Designing a nanobody against an anti-sigma factor antagonist

The target is an anti-sigma factor antagonist from Eubacteriales.

Target sequence: MPVETQLNVKTRDAGGKTLIFDLSGDLTRQGEEEMISSYTLASRRGTIKFIYNFARVGDINSTGIAILIGIISEARKSNNQKIIVCNLNPHYEKVFKMVGLPKYIEIVSEEKQALEDRV

Starting nanobody, numbered sequentially along the chain: DVQLVESGGGLVQPGGSLRLSCAASGDISASTIMGWYRQAPGKQRELVATILPGDLIAYADSVKGRFTISRDNAKNTVYLQMNSLRPEDTAVYYCNAVVLEPGYGIYYYWGQGTLVTVSS

Predicted complex (target, then binder):
């Protein structure tokens, strides 16, 4: 079996209470703490637009999706928080769209689209 | 491997109700994404409802407020309660499961479908 790559989360402040989360490695159970702690810190600091950049993400398994859904659920509780996903691998993008995630998040091709101001 | 068997379809009058069941067997877990899709003659298969991990639920706009998806994990069964049925709900309804595994393994499982006909 392939060796899982540790998930790393780095943040970039984009202004306007917008934070970009640069993900690298595999989104699986081993990435749970990094994902949750980075979201929680950003939320407590007043972030309202959360852009998750998947450009350097390798594997995503069912547990990894569950971690992301947990974050989506927390964001829904906080009112005014918006989650955007960009640079998703086409195979995972198909899964996300098929299962109805666009009802809760915005999926865009590139980071520039995620930074565009939307009403 | 996952097998899905739908049941509960039939003929019903407009305004009526039906409950669809999907019995799942095989490698199913709480992280497995399950849902209902439908395909009317001559149309593309469309999402009806999904139940995501943590019980996050997505409905198609056309069924929201009329249909309810639920899961019984002890029975590995997903249900679709369909109320206030309309002729445009006539379709074959398919149960679906999506499993993602390490190594870019994306697996889609479909049942054989159950026919729902809504007509006077």
């Amino acid at each position: 079996m392939p060796v899982e790559t540790q998930l790393n989360v780095k943040t970039r402040d984009a202004g306007g209470k917008t934070l970009i989360f640069d993900l690298s490695g595999d989104l699986t159970r081993q990435g749970e703490e990094e994902m949750i702690s980075s979201y929680t810190l950003a939320s407590r600091r007043g972030t309202i637009k959360f852009i998750y950049n998947f450009a350097r993400v390798g594997d995503i398994n069912s547990t990894g999706i569950a971690i992301l859904i947990g974050i989506i659920s927390e964001a829904r509780k906080s009112n005014n928080q918006k989650i955007i996903v960009c640079n998703l691998n086409p195979h995972y993008e198909k899964v996300f769209k098929m299962v109805g995630l666009p009802k809760y998040i915005e999926i865009v091709s590139e980071e520039k689209q995620a930074l565009e101001d939307r009403v | 491997d996952v097998q899905l068997v739908e049941s509960g379809g039939g003929l019903v009058q407009p305004g009526g109700s039906l409950r669809l069941s999907c019995a799942a067997s095989g490698d199913i877990s709480a992280s497995t994404i399950m849902g209902w899709y439908r395909q009317a003659p001559g149309k593309q298969r469309e999402l009806v409802a999904t139940i995501l991990p943590g019980d996050l639920i997505a409905y198609a706009d056309s069924v929201k407020g009329r249909f309810t998806i639920s899961r019984d994990n002890a029975k590995n069964t997903v249900y679709l309660q369909m109320n206030s049925l309309r002729p445009e709900d006539t379709a074959v309804y398919y149960c679906n499961a999506v499993v993602l595994e390490p190594g870019y393994g994306i697996y889609y499982y479909w049942g054989q479908g159950t026919l729902v006909t809504v007509s006077s």

All structures and binding outcomes here are computed predictions, not measurements.

Binder L100, in CDR3, rests against target I60, N61, I65 and Y92, and its backbone hydrogen-bonds to S62. Does L100D leave predicted binding increased, decreased or unchanged?

Result: Greatly decreased. The variant has no reliable placement on the target, probably because a charged carboxylate suits this largely nonpolar spot poorly. The starting nanobody remains the best design so far, and each variant builds on it until one does better.

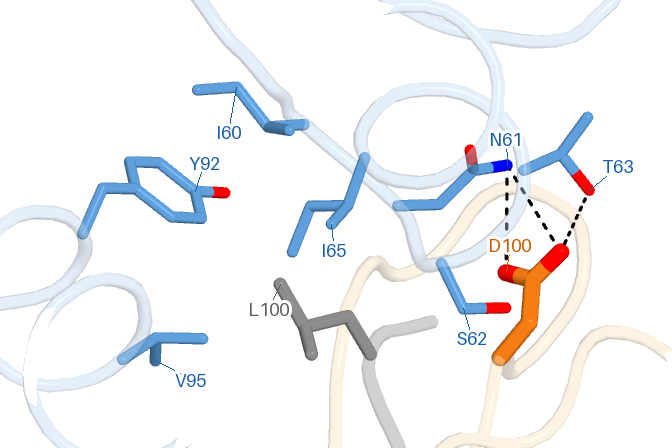
L100D near target I60, N61, S62, I65 and Y92, with the old side chain gray, the new one orange and target residues blue. Only one of the repeated predictions is pictured each time, with dashes for its possible hydrogen bonds; the text goes by what most predictions agree on, which may be fewer bonds.

In CDR2, binder L56 touches target I69, R76 and Y104. Is L56N expected to be a help, a hindrance or neither?

Result: A hindrance. Asparagine keeps target I69 and adds A66 but loses R76 and Y104, while nearby contacts shift. Leucine's nonpolar reach toward those two residues seems useful.

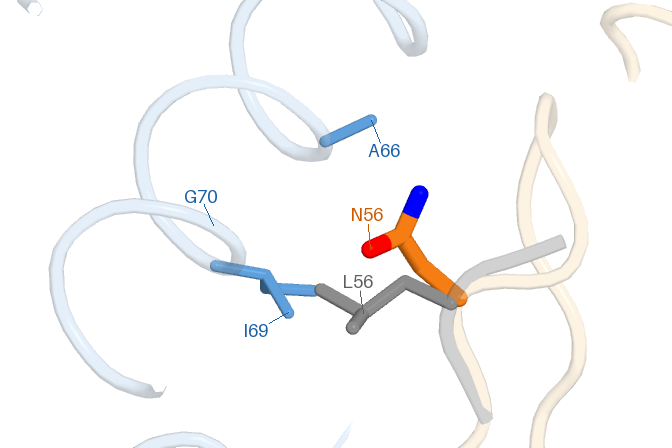
L56N near target A66, I69 and G70, with the old binder laid onto the new pose.

Binder P53, also in CDR2, sits against target A66 and I69. Would P53Y improve on the best design so far?

Result: No, a predicted setback. Tyrosine touches the same residues, so the contacts do not explain the loss. Proline's rigidity may help shape the loop.

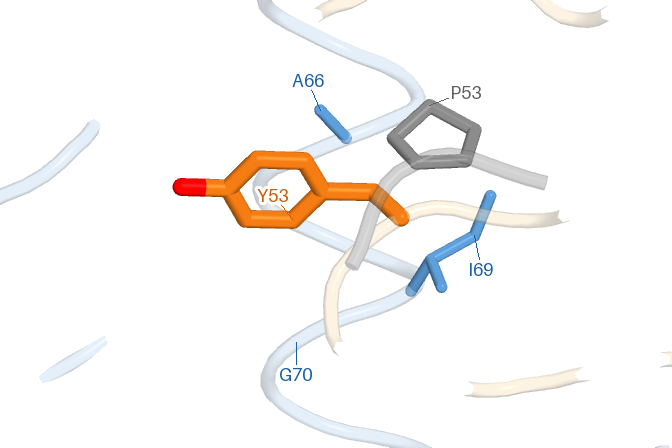
P53Y beside target A66, I69 and G70.

Binder L52, in CDR2, meets target I69 and V99. How does L52W affect modelled binding?

Result: It falls sharply. Tryptophan adds target I65, F96 and L101 and a hydrogen bond to the V99 backbone, but binder I33 loses target I65 and binder P53 loses target I69. The large ring may crowd its neighbors, costing more than its new contacts bring.

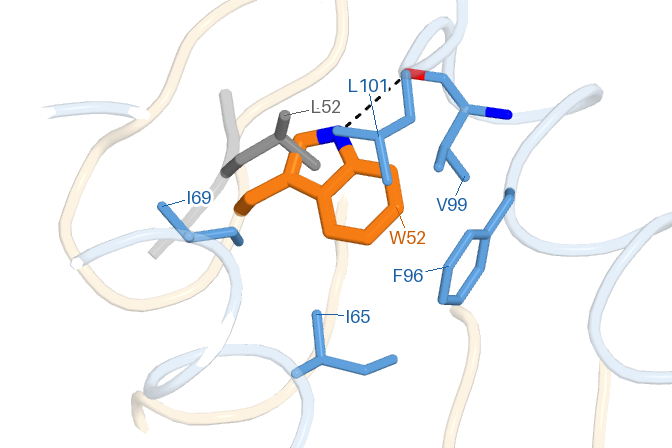
L52W among target I65, I69, F96, V99 and L101.

What is the verdict on L100N, which puts a neutral amide where the binder's leucine meets target I60, N61, S62, I65 and Y92?

Result: A major predicted hindrance, with no dependable bound arrangement. Since asparagine fares like aspartate, the trouble is probably lost hydrophobic packing and not charge alone.

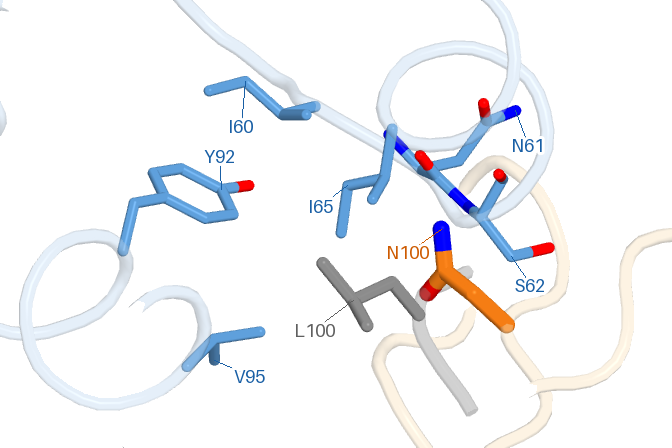
L100N near target I60, N61, S62, I65 and Y92.

Binder E101, in CDR3, only grazes target N61. Would switching to E101F be an improvement?

Result: No, a large computed setback. Phenylalanine also just grazes target N61. Neighboring binder residues gain contacts, but binder Y104 loses its contact with target G58 and its backbone hydrogen bond to target D59. The replacement may act indirectly, by reseating the loop.

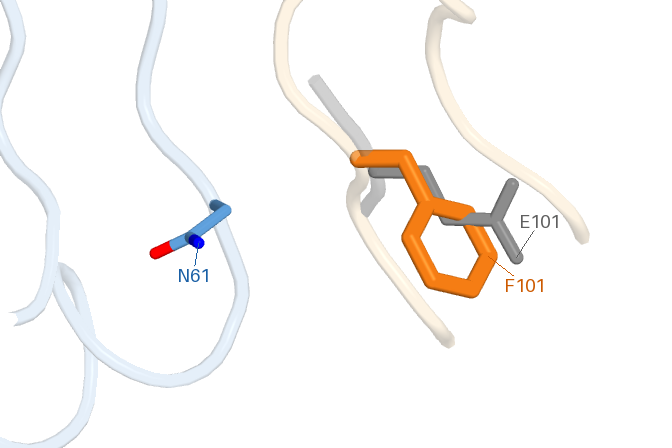
E101F beside target N61.

Further along CDR3, binder Y108 lies against target V95 and M98. Does predicted binding rise, fall or hold with Y108P?

Result: It falls steeply, and the binder's position becomes uncertain. Proline removes the aromatic ring and restricts the backbone, and either could be responsible.

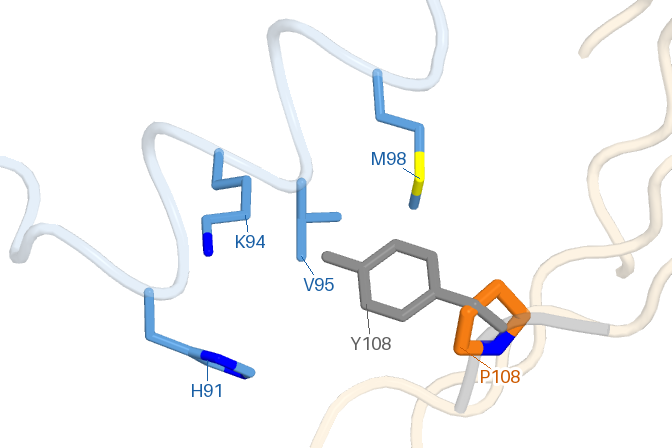
Y108P near target H91, K94, V95 and M98.

Does L56I help or hinder, given that the binder's leucine reaches target I69, R76 and Y104?

Result: It hinders predicted binding. Isoleucine keeps target I69 and Y104 but trades R76 for S73. Asparagine also loses R76, which suggests that leucine's shape matters as well as its hydrophobicity.

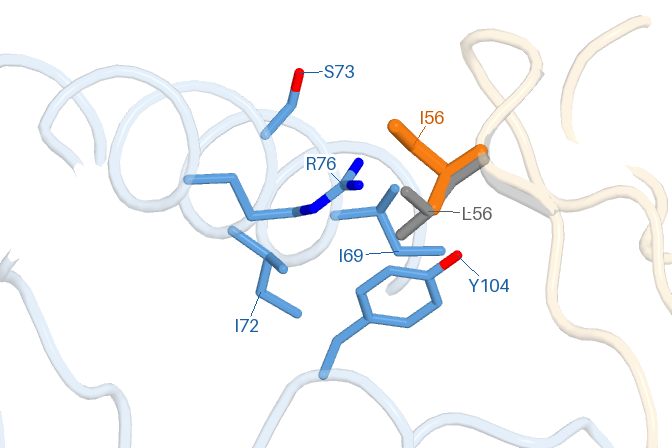
L56I among target I69, S73, R76 and Y104.

Would L52I, which reshapes the binder side chain touching target I69 and V99, beat the best design so far?

Result: No, it is predicted to be a lateral change, so L52 stays. Isoleucine touches target A66 and I69, and gains and losses elsewhere appear to cancel. A side chain of leucine's size seems to fit where tryptophan does not.

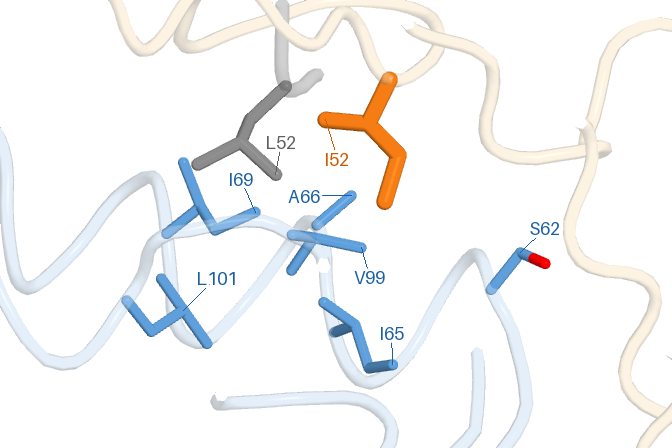
L52I near target I65, A66, I69 and V99.

In CDR1, binder I33 nestles against target I65 and V99. What does I33T do to expected binding?

Result: It greatly reduces it, leaving no trustworthy model of the complex. The smaller, more polar threonine probably covers these nonpolar residues poorly.

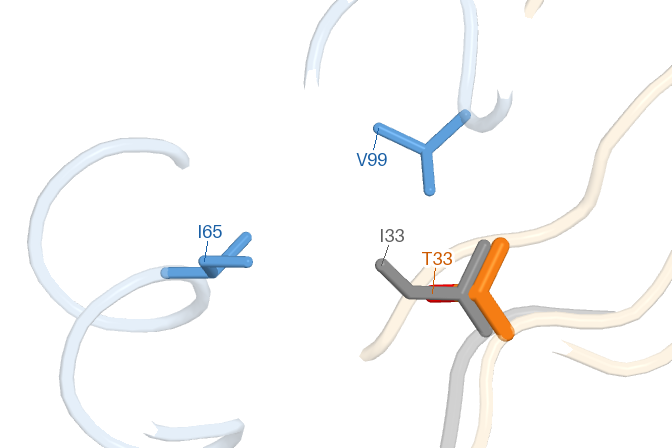
I33T beside target I65 and V99.

Binder Y59, in CDR2, hydrogen-bonds through its backbone to target K103. Is Y59E a help, a hindrance or neither?

Result: Neither, really, in the prediction, and Y59 is retained. Glutamate keeps the bond and forms no salt bridge with the lysine. A backbone contact likely depends little on the side chain.

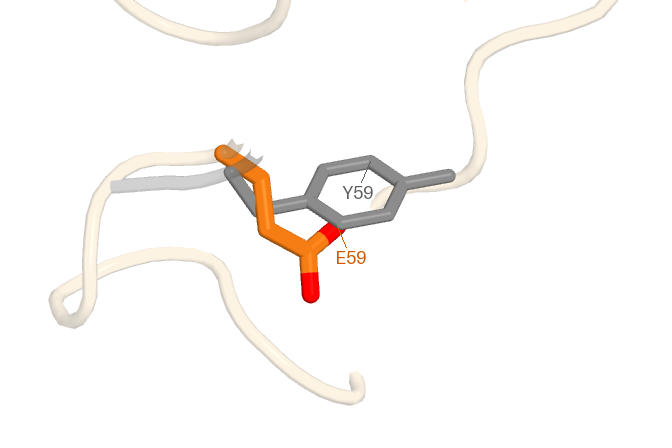
Y59E, with no target residue close enough to be drawn.

Binder T50, in CDR2, touches target V99 and hydrogen-bonds to its backbone. Would T50G make a better design?

Result: No, a severe predicted setback. Glycine makes no lasting target contact, and binder L100 loses its hydrogen bonds to target S62. Threonine may help seat the binder well beyond its own position.

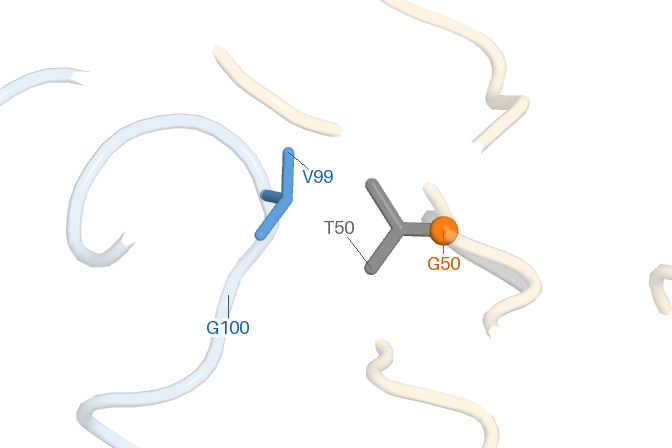
T50G beside target V99 and G100.

T50R puts a long, charged side chain in place of that same binder threonine against target V99. Is computed binding increased, decreased or unchanged?

Result: Greatly decreased, with no convincing way to sit on the target. Together with glycine, this suggests a need for a compact side chain that can hydrogen-bond.

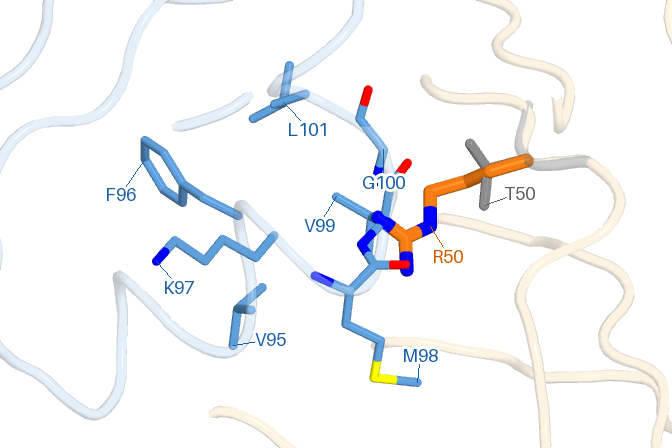
T50R laid onto the earlier design's pose, near target M98, V99, G100 and L101.

What is the verdict on L100K, which brings a positive charge to the binder position facing target I60, N61, S62, I65 and Y92?

Result: A serious predicted hindrance, again without a reliable placement. Negative, neutral polar and positive replacements all fare badly, pointing to a hydrophobic requirement.

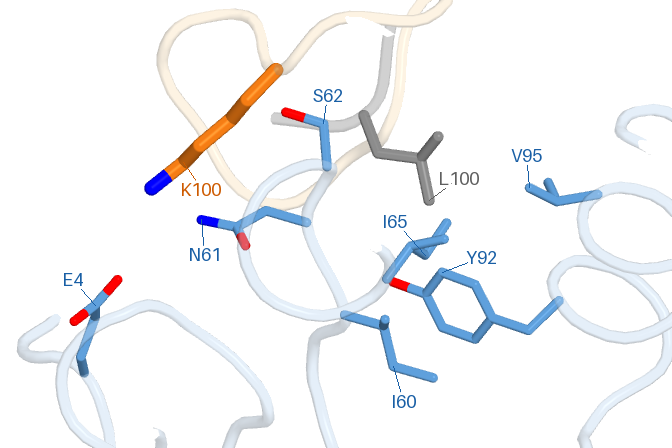
L100K near target I60, N61, S62, I65 and Y92.

Binder A58, in CDR2, touches only target G100. Would adopting A58I improve on the best design so far?

Result: Yes, a predicted improvement, and it is carried forward. Isoleucine keeps target G100 and reaches L101 and Y104. Other contacts shift, and binder I57 loses its backbone hydrogen bond to target Y104. Covering nonpolar surface beyond alanine's reach probably outweighs the losses.

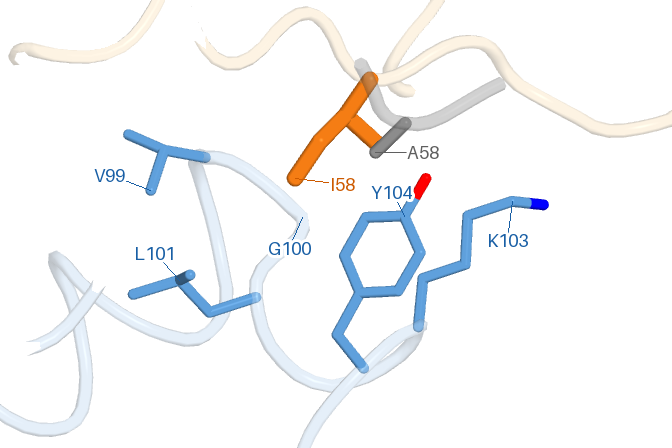
A58I among target G100, L101, K103 and Y104.

In the A58I design, binder L100 rests against target N61 and I65. Does L100F raise, lower or preserve predicted binding?

Result: It raises it, making A58I+L100F the best design so far. Phenylalanine touches target N61, S62, I65, Y92 and V95, and its backbone hydrogen-bonds to S62. Binder I57 regains its bond to target Y104, although binder L52 loses target V99 and L101. The ring likely fills this hydrophobic site more fully than leucine.

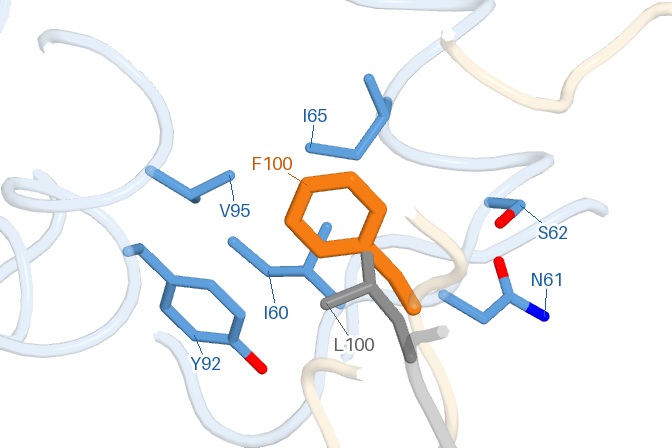
L100F among target N61, S62, I65, Y92 and V95.

Binder G103, in CDR3, makes a backbone hydrogen bond to target D59. Is G103R expected to help or hinder?

Result: Neither, so G103 stays. Arginine keeps the bond but forms no salt bridge with the aspartate, so its side chain appears to add little.

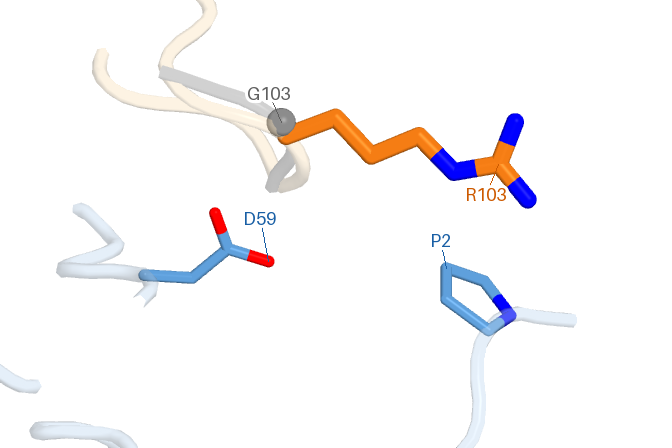
G103R beside target P2 and D59.

Binder F100 contacts target N61, S62, I65, Y92 and V95. Would swapping the best design so far for its F100K variant be an improvement?

Result: No, a large predicted setback, and the binder cannot be placed with any certainty. As in the starting nanobody, burying lysine's charge here is probably too costly.

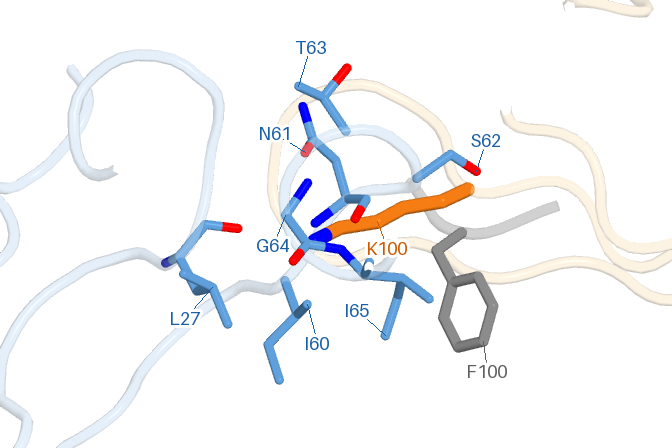
F100K laid onto the earlier design's pose, near target I60, N61, S62 and I65.

The best design overall is A58I+L100F. It is predicted to bind far better than the starting nanobody, and its interface is modelled with confidence.

Final sequence: DVQLVESGGGLVQPGGSLRLSCAASGDISASTIMGWYRQAPGKQRELVATILPGDLIIYADSVKGRFTISRDNAKNTVYLQMNSLRPEDTAVYYCNAVVFEPGYGIYYYWGQGTLVTVSS

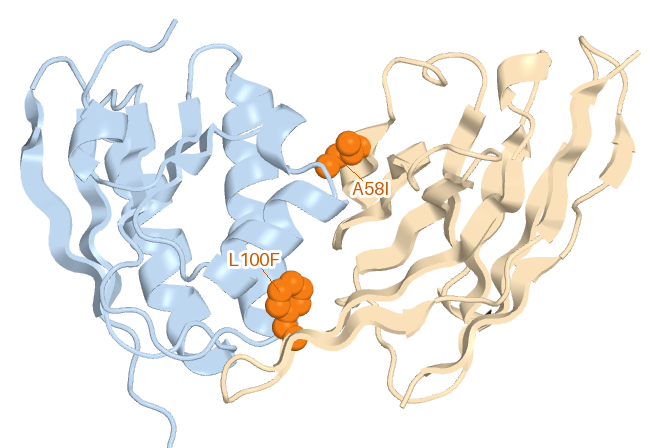
The final complex, with the target pale blue, the binder pale orange and the A58I+L100F side chains as orange spheres.

The predictions favor a binder that covers the target's nonpolar helical surface around I65, I69, Y92, V95, M98 and V99 with well-fitted hydrophobic side chains. On the binder, that means phenylalanine at 100, isoleucine at 58 and 33, leucine at 56, and leucine or isoleucine at 52. They also favor keeping binder T50 for its compact fit and hydrogen bond, along with P53, Y108 and E101, even though E101 has little direct contact. Binder positions 59 and 103 tolerate the charged replacements tried but gain nothing from them.

The predictions disfavor polar or charged side chains at binder position 100, smaller or more polar ones at 33 and 56, and extremes of size at 50. Hydrophobicity alone is not enough, since tryptophan at 52 and isoleucine at 56 both weaken predicted binding. Added bulk is favored where it seems to have room, toward target L101 and Y104 and between target I65, Y92 and V95.